An arginine on a loop of the target, a putative acyl-CoA thioester hydrolase from Hyphomicrobiales, stood out in a site otherwise rich in serines and valines. The binder was a 116-residue nanobody.

Target sequence: MDASAAALPLVRTLTLPSEANLNGGVFGGWIMAELDKAAGLLGMRRARGACSTVAVENLRFLAPLRVGEEFSIYGEVESVGRSSMRLKLDGFAASPSGGEQRRVVEALFVSVALDADGRSRPVP

Starting nanobody: QLQLVESGGGLVQAGGSMRLSCAASGTIIRYDMGWHRQAPGKQRELVAKIFRTFPDYDDSVKGRFTISRDNTKNTVYLQMNSLKVEDTAVYYCAAEDLVDDFDGYWGQGTQVTVSS

This is the structural model for those sequences.
Amino acid sequence: MDASAAALPLVRTLTLPSEANLNGGVFGGWIMAELDKAAGLLGMRRARGACSTVAVENLRFLAPLRVGEEFSIYGEVESVGRSSMRLKLDGFAASPSGGEQRRVVEALFVSVALDADGRSRPVP
Amino acid sequence: QLQLVESGGGLVQAGGSMRLSCAASGTIIRYDMGWHRQAPGKQRELVAKIFRTFPDYDDSVKGRFTISRDNTKNTVYLQMNSLKVEDTAVYYCAAEDLVDDFDGYWGQGTQVTVSS
């Protein structure tokens, strides 16, 4: 395995005109939805099952994301509690034709591992 | 710091009912709330807990006890029906901090005594 492959994104997508805000950028609500999807993927992988977001901390929009750009979200498990996980996410924008990424959003998601009945359970 | 104060304990006849309340000093939305009990000479044990609207019960109390929470009043309840002498214990309210999982909060406890 290539060492550079360790930095694979949780989400990589193209921003479309349907995500535009009134000021010509990408709607912050859409960005937040993509972050939650990324947190869900990371959390379900770590918990080996269902999880649910219970908090979002330190959400910061660091730079504009523009329609037509590639949006990529990377994440890592910052810490694991008894039933919860703190998931650090960073979002990047780049030209879809390639080039340098710039950091546009960061957040910390707290997710709780769930059993089949929606009850909290220990993170394995 | 979240502070928890239990109330509603006392003496009750076997087969009777009792409702415990736990008042919190602040919002309880972010916590996994629960009730534990400790009988004389025994270790403290989980009785019931509630994550959002999803209760979870120890087998010894299933069908007899009901946990509920009112996030607008920052209060947790334990309705105890069909009480048995073996339910005699000090009952403690507990809050597990789901955001900062290293901290939990405990009340001082309320005595429940079930007489035959």
């Amino acid at each position: 395995m290539d060492a550079s492959a360790a930095a694979l994104p949780l989400v990589r997508t193209l921003t479309l005109p349907s995500e535009a805000n009134l000021n010509g950028g990408v709607f912050g609500g859409w960005i937040m939805a993509e972050l939650d999807k990324a947190a869900g993927l990371l959390g379900m992988r770590r918990a080996r099952g269902a999880c649910s977001t219970v908090a979002v901390e330190n959400l910061r929009f660091l730079a504009p994301l523009r329609v037509g750009e590639e949006f990529s979200i990377y994440g890592e498990v910052e810490s694991v509690g008894r039933s919860s996980m703190r998931l650090k996410l960073d979002g990047f924008a780049a030209s879809p034709s390639g080039g340098e990424q710039r950091r546009v959003v960061e957040a910390l998601f707290v997710s709780v591992a769930l059993d089949a009945d929606g009850r909290s359970r220990p993170v394995p | 710091q979240l502070q928890l104060v239990e109330s509603g304990g006392g003496l009750v006849q076997a087969g009777g009912s009792m409702r415990l309340s736990c008042a919190a000093s602040g919002t309880i939305i972010r916590y996994d709330m629960g009730w534990h009990r400790q009988a004389p000479g025994k270790q403290r044990e989980l009785v019931a807990k509630i994550f959002r609207t999803f209760p979870d019960y120890d087998d010894s109390v299933k069908g007899r006890f009901t946990i509920s929470r009112d996030n607008t009043k920052n209060t947790v309840y334990l309705q105890m029906n069909s009480l048995k002498v073996e339910d005699t214990a000090v009952y403690y309210c507990a809050a597990e901090d789901l955001v900062d999982d290293f901290d939990g909060y405990w009340g001082q406890g309320t005595q429940v005594t079930v007489s035959s």

All structures and binding outcomes here were computed, not measured. Residues are numbered sequentially along each chain, not by an antibody scheme. Each candidate was compared with the working design, meaning the best one so far.

## Candidate 1: F54N

The binder's F54, in CDR2, lay against target G118 and R119. Following F54N, the nanobody was predicted to bind about as tightly as before, and the mutation was not kept. Asparagine retained both contacts and added a hydrogen bond to the G118 backbone, suggesting that this loop did not need an aromatic partner.

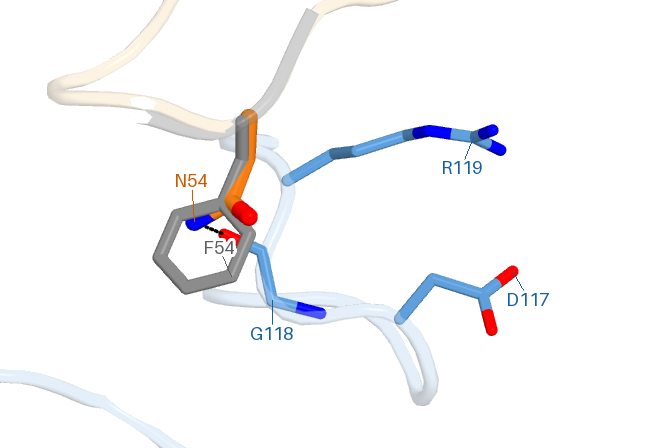
F54N near target D117, G118 and R119, with the old side chain gray, the new one orange and target residues blue. Dashes in these pictures mark polar contacts in a single prediction; the description keeps to bonds found in a majority of the models.

## Candidate 2: P55V

In CDR2, the backbone of P55 hydrogen-bonded to target R119. P55V was modelled as a large loss of affinity and was dropped. No reliable bound arrangement emerged. Proline restricts backbone geometry, so it may have held CDR2 in a shape suited to the target.

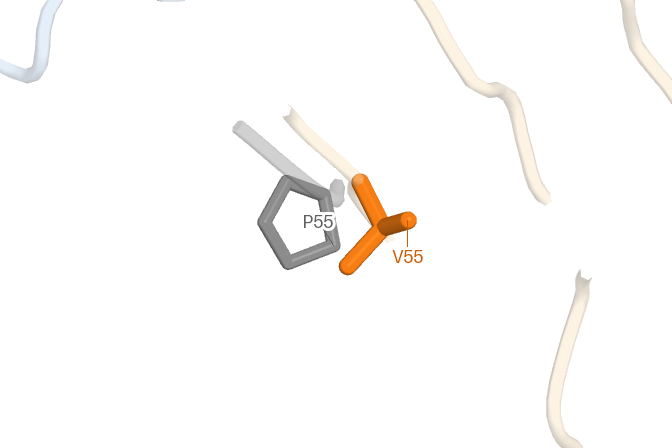
P55V, with no target residue close enough to be drawn.

## Candidate 3: F51L

F51 in CDR2 nestled among target V54, V112, L114 and S120. By the model's reckoning, F51L was a weaker binder, so phenylalanine stayed. The complex was too uncertain to inspect, but leucine plausibly covered this largely hydrophobic patch less well than a broad ring.

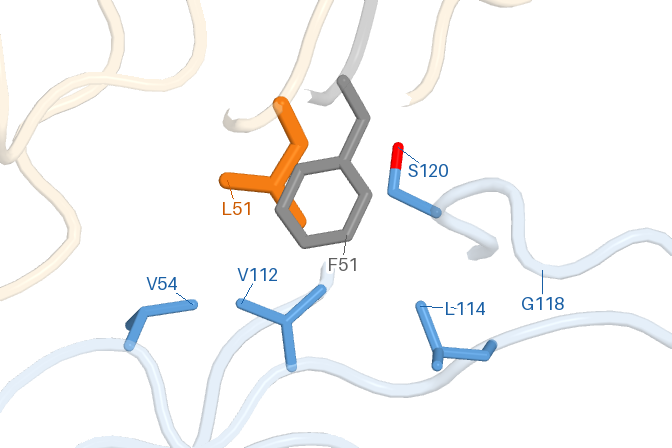
F51L with target V54, V112, L114, G118 and S120.

## Candidate 4: D32R

D32 in CDR1 formed a hydrogen bond with target S120. D32R fell far below the working design in predicted binding and was discarded. The nanobody could not be placed with confidence. Exchanging a short hydrogen-bond acceptor for a long cation may have cost that bond and repelled the target's arginines.

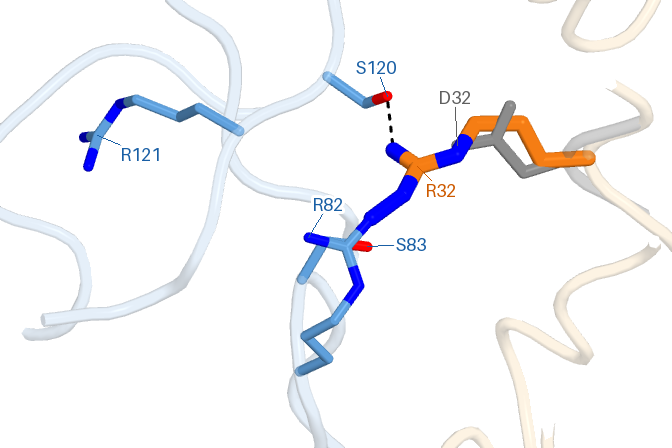
D32R with target R82, S83, S120 and R121.

## Candidate 5: G104D

G104 in CDR3 had no consistent contact with the target. With G104D introduced, predicted binding improved, and this became the working design. The aspartate formed a salt bridge with target R82, the loop arginine already paired with binder E96. That extra charge pairing probably explained the gain.

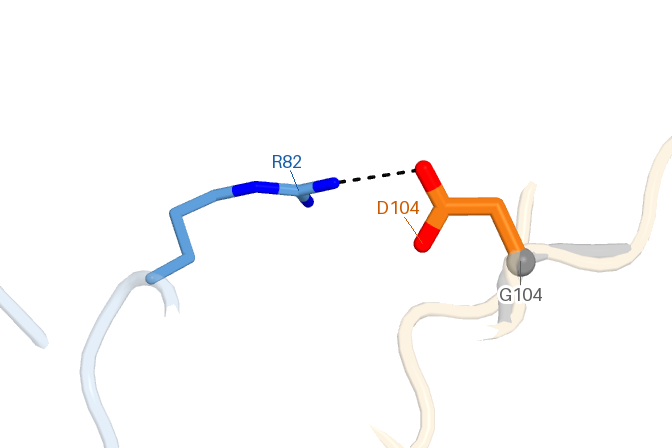
G104D with target R82.

## Candidate 6: F54N

F54N was tried again, now alongside G104D, replacing the CDR2 ring that rested on target G118 and R119. Incorporating it left computed affinity essentially unaltered, and F54 stayed. Asparagine touched G118 and bonded to its backbone but no longer packed against R119, perhaps an even trade.

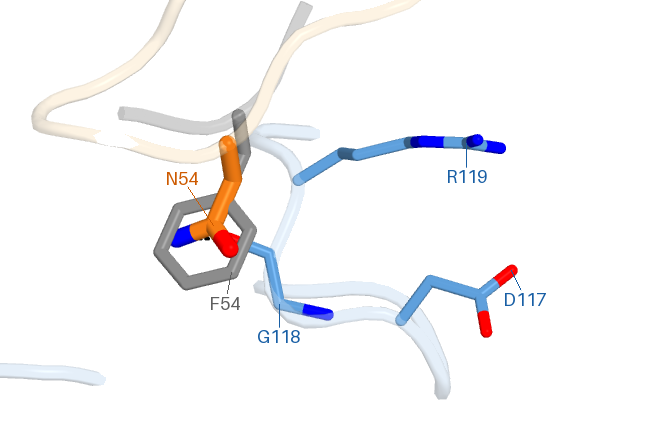
F54N with target D117, G118 and R119.

## Candidate 7: F102D

F102 in CDR3 leaned on target V80 and G81. After F102D, the nanobody was expected to bind about as tightly as the working design, which was retained. Aspartate found no lasting partner, while a like-charge approach between binder D100 and target E57 disappeared. Reduced repulsion may have offset the lost packing.

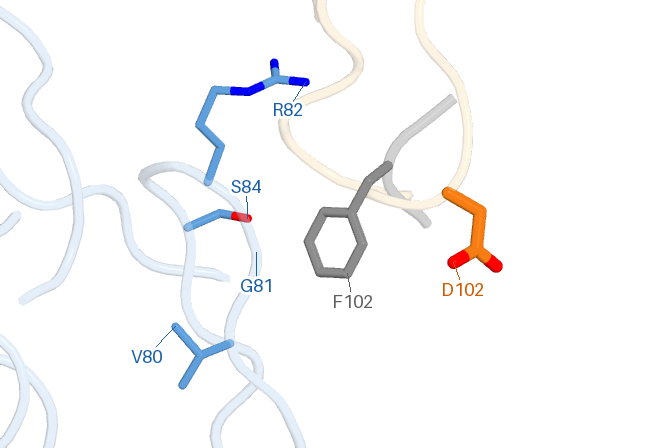
F102D with target V80, G81, R82 and S84.

## Candidate 8: R30N

R30 in CDR1 made no persistent target contact. R30N was predicted to enhance affinity and joined G104D in the working design. Asparagine only grazed target V54, but CDR3 gained contacts: binder E96 bonded to the backbone of target S83, and binder L98 and V99 packed against target S84 and V110, respectively. The benefit therefore seemed indirect, perhaps a better seating of the nanobody.

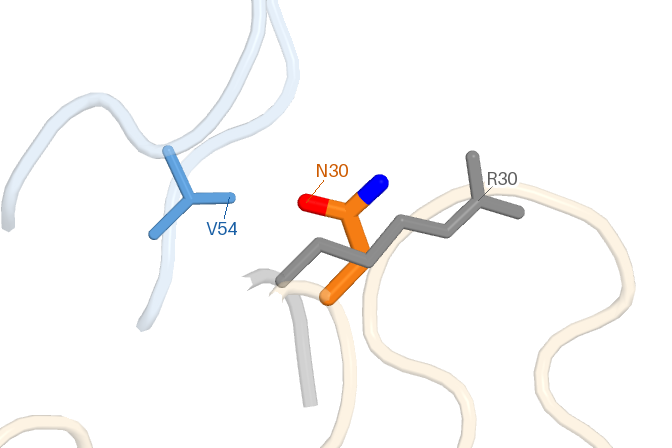
R30N with target V54.

## Candidate 9: L98M

L98 in CDR3 touched target S84 and V112, and its backbone hydrogen-bonded to S84. The model judged L98M a weaker binder, and it was set aside. Methionine kept only the V112 contact. Binder D101 gained contacts with target G81 and S84, but binder E96 lost its bonds to target S83, and binder K49 its bond to the target S120 backbone. The longer, more flexible side chain may have shifted its neighbours.

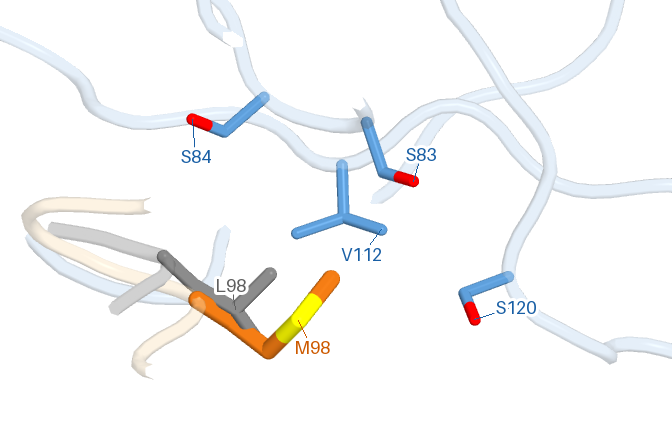
L98M with target S83, S84, V112 and S120.

## Candidate 10: K49L

K49 in CDR2 hydrogen-bonded to both the side chain and backbone of target S120. K49L greatly underperformed the working design in the prediction and was rejected. Leucine, whose side chain cannot donate hydrogen bonds, made no stable contact. Binder E96 also lost its bonds to target S83, and binder L98 its packing against target S84. A new salt bridge between binder D32 and target R82 apparently could not compensate.

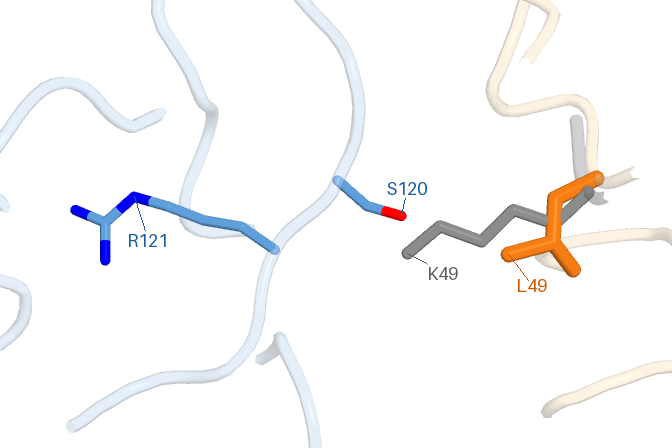
K49L with target S120 and R121.

## Candidate 11: V99W

V99 in CDR3 sat against target A55 and V110, with its backbone bonded to target R86. When V99W was introduced, modelled binding weakened sharply, so valine stayed. No trustworthy complex was obtained, though tryptophan was probably too bulky for the space.

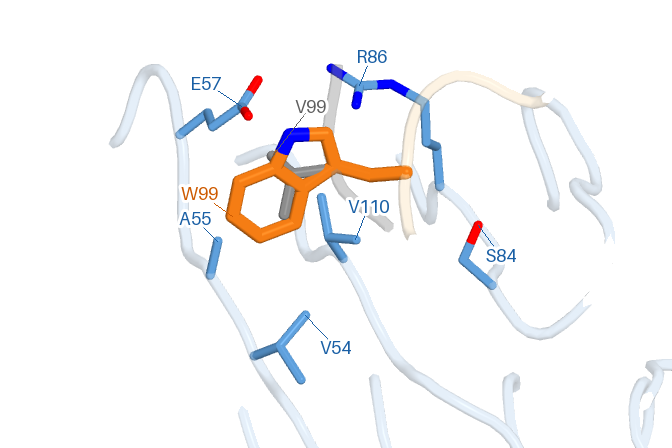
V99W with target V54, A55, E57, S84, R86 and V110.

## Candidate 12: F51Y

F51Y added a hydroxyl to the CDR2 ring that covered target V54, V112, L114 and S120. It made little difference to predicted affinity and was not carried forward. Tyrosine preserved those contacts, although binder D56 lost a salt bridge to target R119. Read alongside F51L, this suggested that the aromatic ring was what mattered.

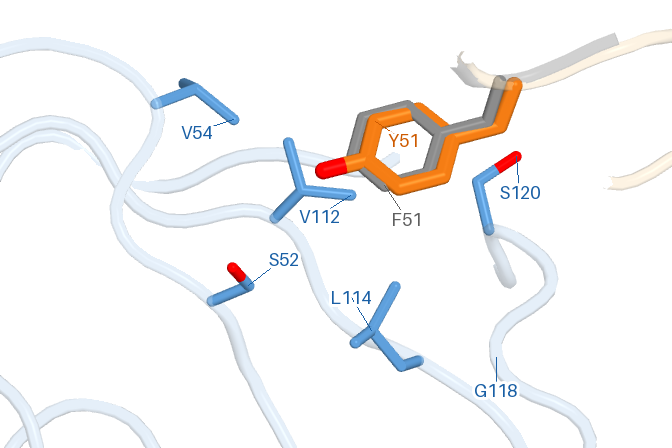
F51Y with target S52, V54, V112, L114, G118 and S120.

## Candidate 13: R52G

The binder's R52, in CDR2, hydrogen-bonded to target S52 and the backbone of T53. Following R52G, the nanobody was predicted to bind less tightly, and arginine was retained. Glycine had no regular contact, presumably because it lacked a side chain to reach that strand.

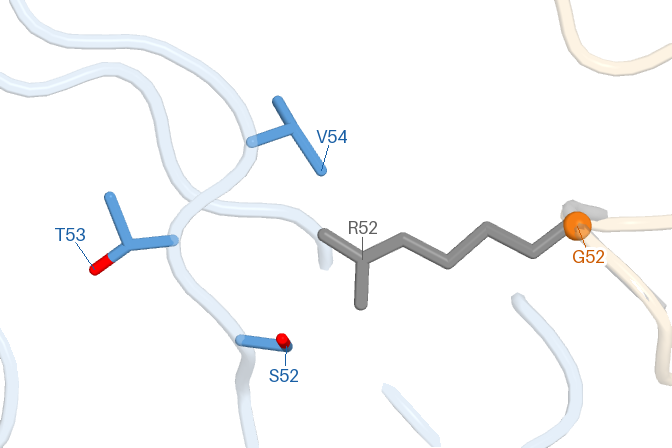
R52G with target S52, T53 and V54.

## Candidate 14: V99L

V99L lengthened the CDR3 side chain that met target A55 and V110. It was computed to reduce affinity and was not adopted. Leucine kept V110 and the backbone bond to target R86, but lost A55. Binder K49 also lost its bonds to target S120, and binder E96 its bond to the target S83 backbone. Even modest extra bulk seemed to unseat the interface.

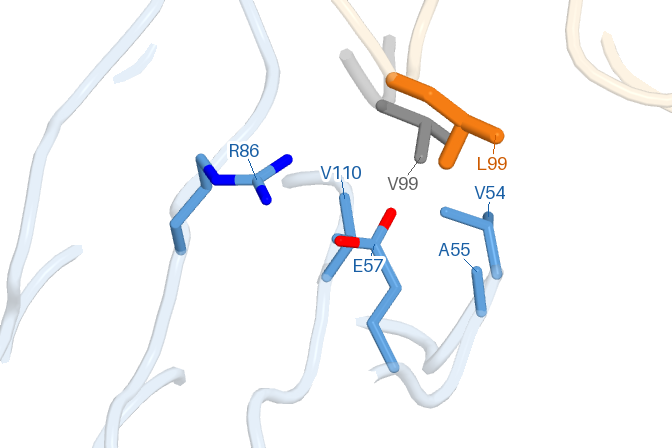
V99L with target V54, A55, E57, R86 and V110.

## Candidate 15: V99Y

V99Y put a ring in place of the same valine, beside target A55, V110 and R86. The model rated it a far weaker binder, and the working design stood. Its placement was too uncertain to read contacts from, but the result agreed with tryptophan and leucine in pointing to a size limit.

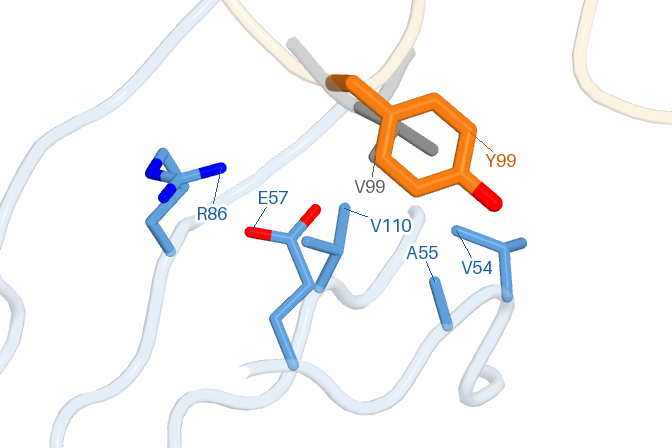
V99Y with target V54, A55, E57, R86 and V110.

## Candidate 16: D103K

D103 in CDR3 had no settled partner on the target. D103K outperformed the working design in predicted binding and was kept. Lysine had no regular partner either. Binder D100 gained a backbone hydrogen bond to target R86, while binder D56 lost its salt bridge to target R119, and binder L98 and F102 lost packing against target S84 and S79, respectively. These mixed changes did not clearly explain the gain.

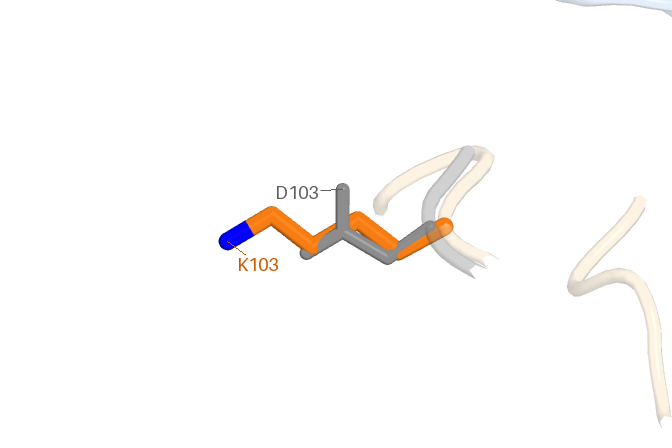
D103K, with no target residue near enough to be shown.

## The resulting design

The best design overall was R30N+D103K+G104D. Its predicted binding was far better than that of the start, with moderate confidence in the modelled interface.

Final sequence: QLQLVESGGGLVQAGGSMRLSCAASGTIINYDMGWHRQAPGKQRELVAKIFRTFPDYDDSVKGRFTISRDNTKNTVYLQMNSLKVEDTAVYYCAAEDLVDDFKDYWGQGTQVTVSS

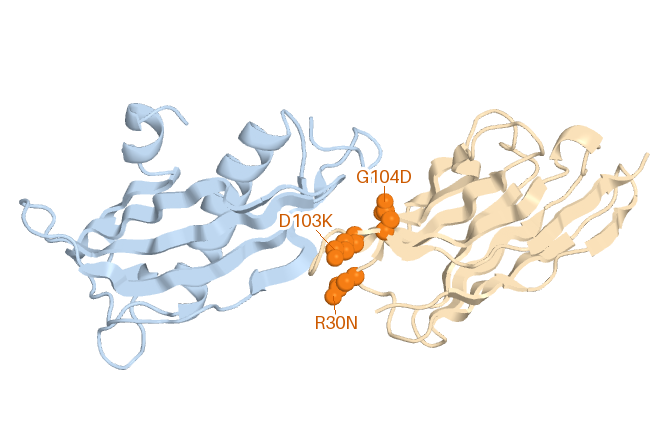
The whole final complex, with the target pale blue, the binder pale orange and the side chains of R30N+D103K+G104D as orange spheres.

The predictions favored a binder that combined fitted hydrophobic packing with polar contacts. The packing came from an aromatic ring at binder position 51 over target V54, V112 and L114, leucine at 98 against target V112, and a compact valine at 99 against target A55 and V110. Binder D32 and K49 held target S120, binder R52 reached target S52 and T53, and acidic side chains at binder 96 and 104 paired with target R82.

Within the binder, asparagine at 30 and lysine at 103 were also favored, apparently indirectly, while 54 tolerated asparagine and 102 aspartate. The predictions argued against enlarging V99, placing arginine at 32, valine at 55 or methionine at 98, and removing the ring at 51 or the hydrogen-bond donors at 49 and 52.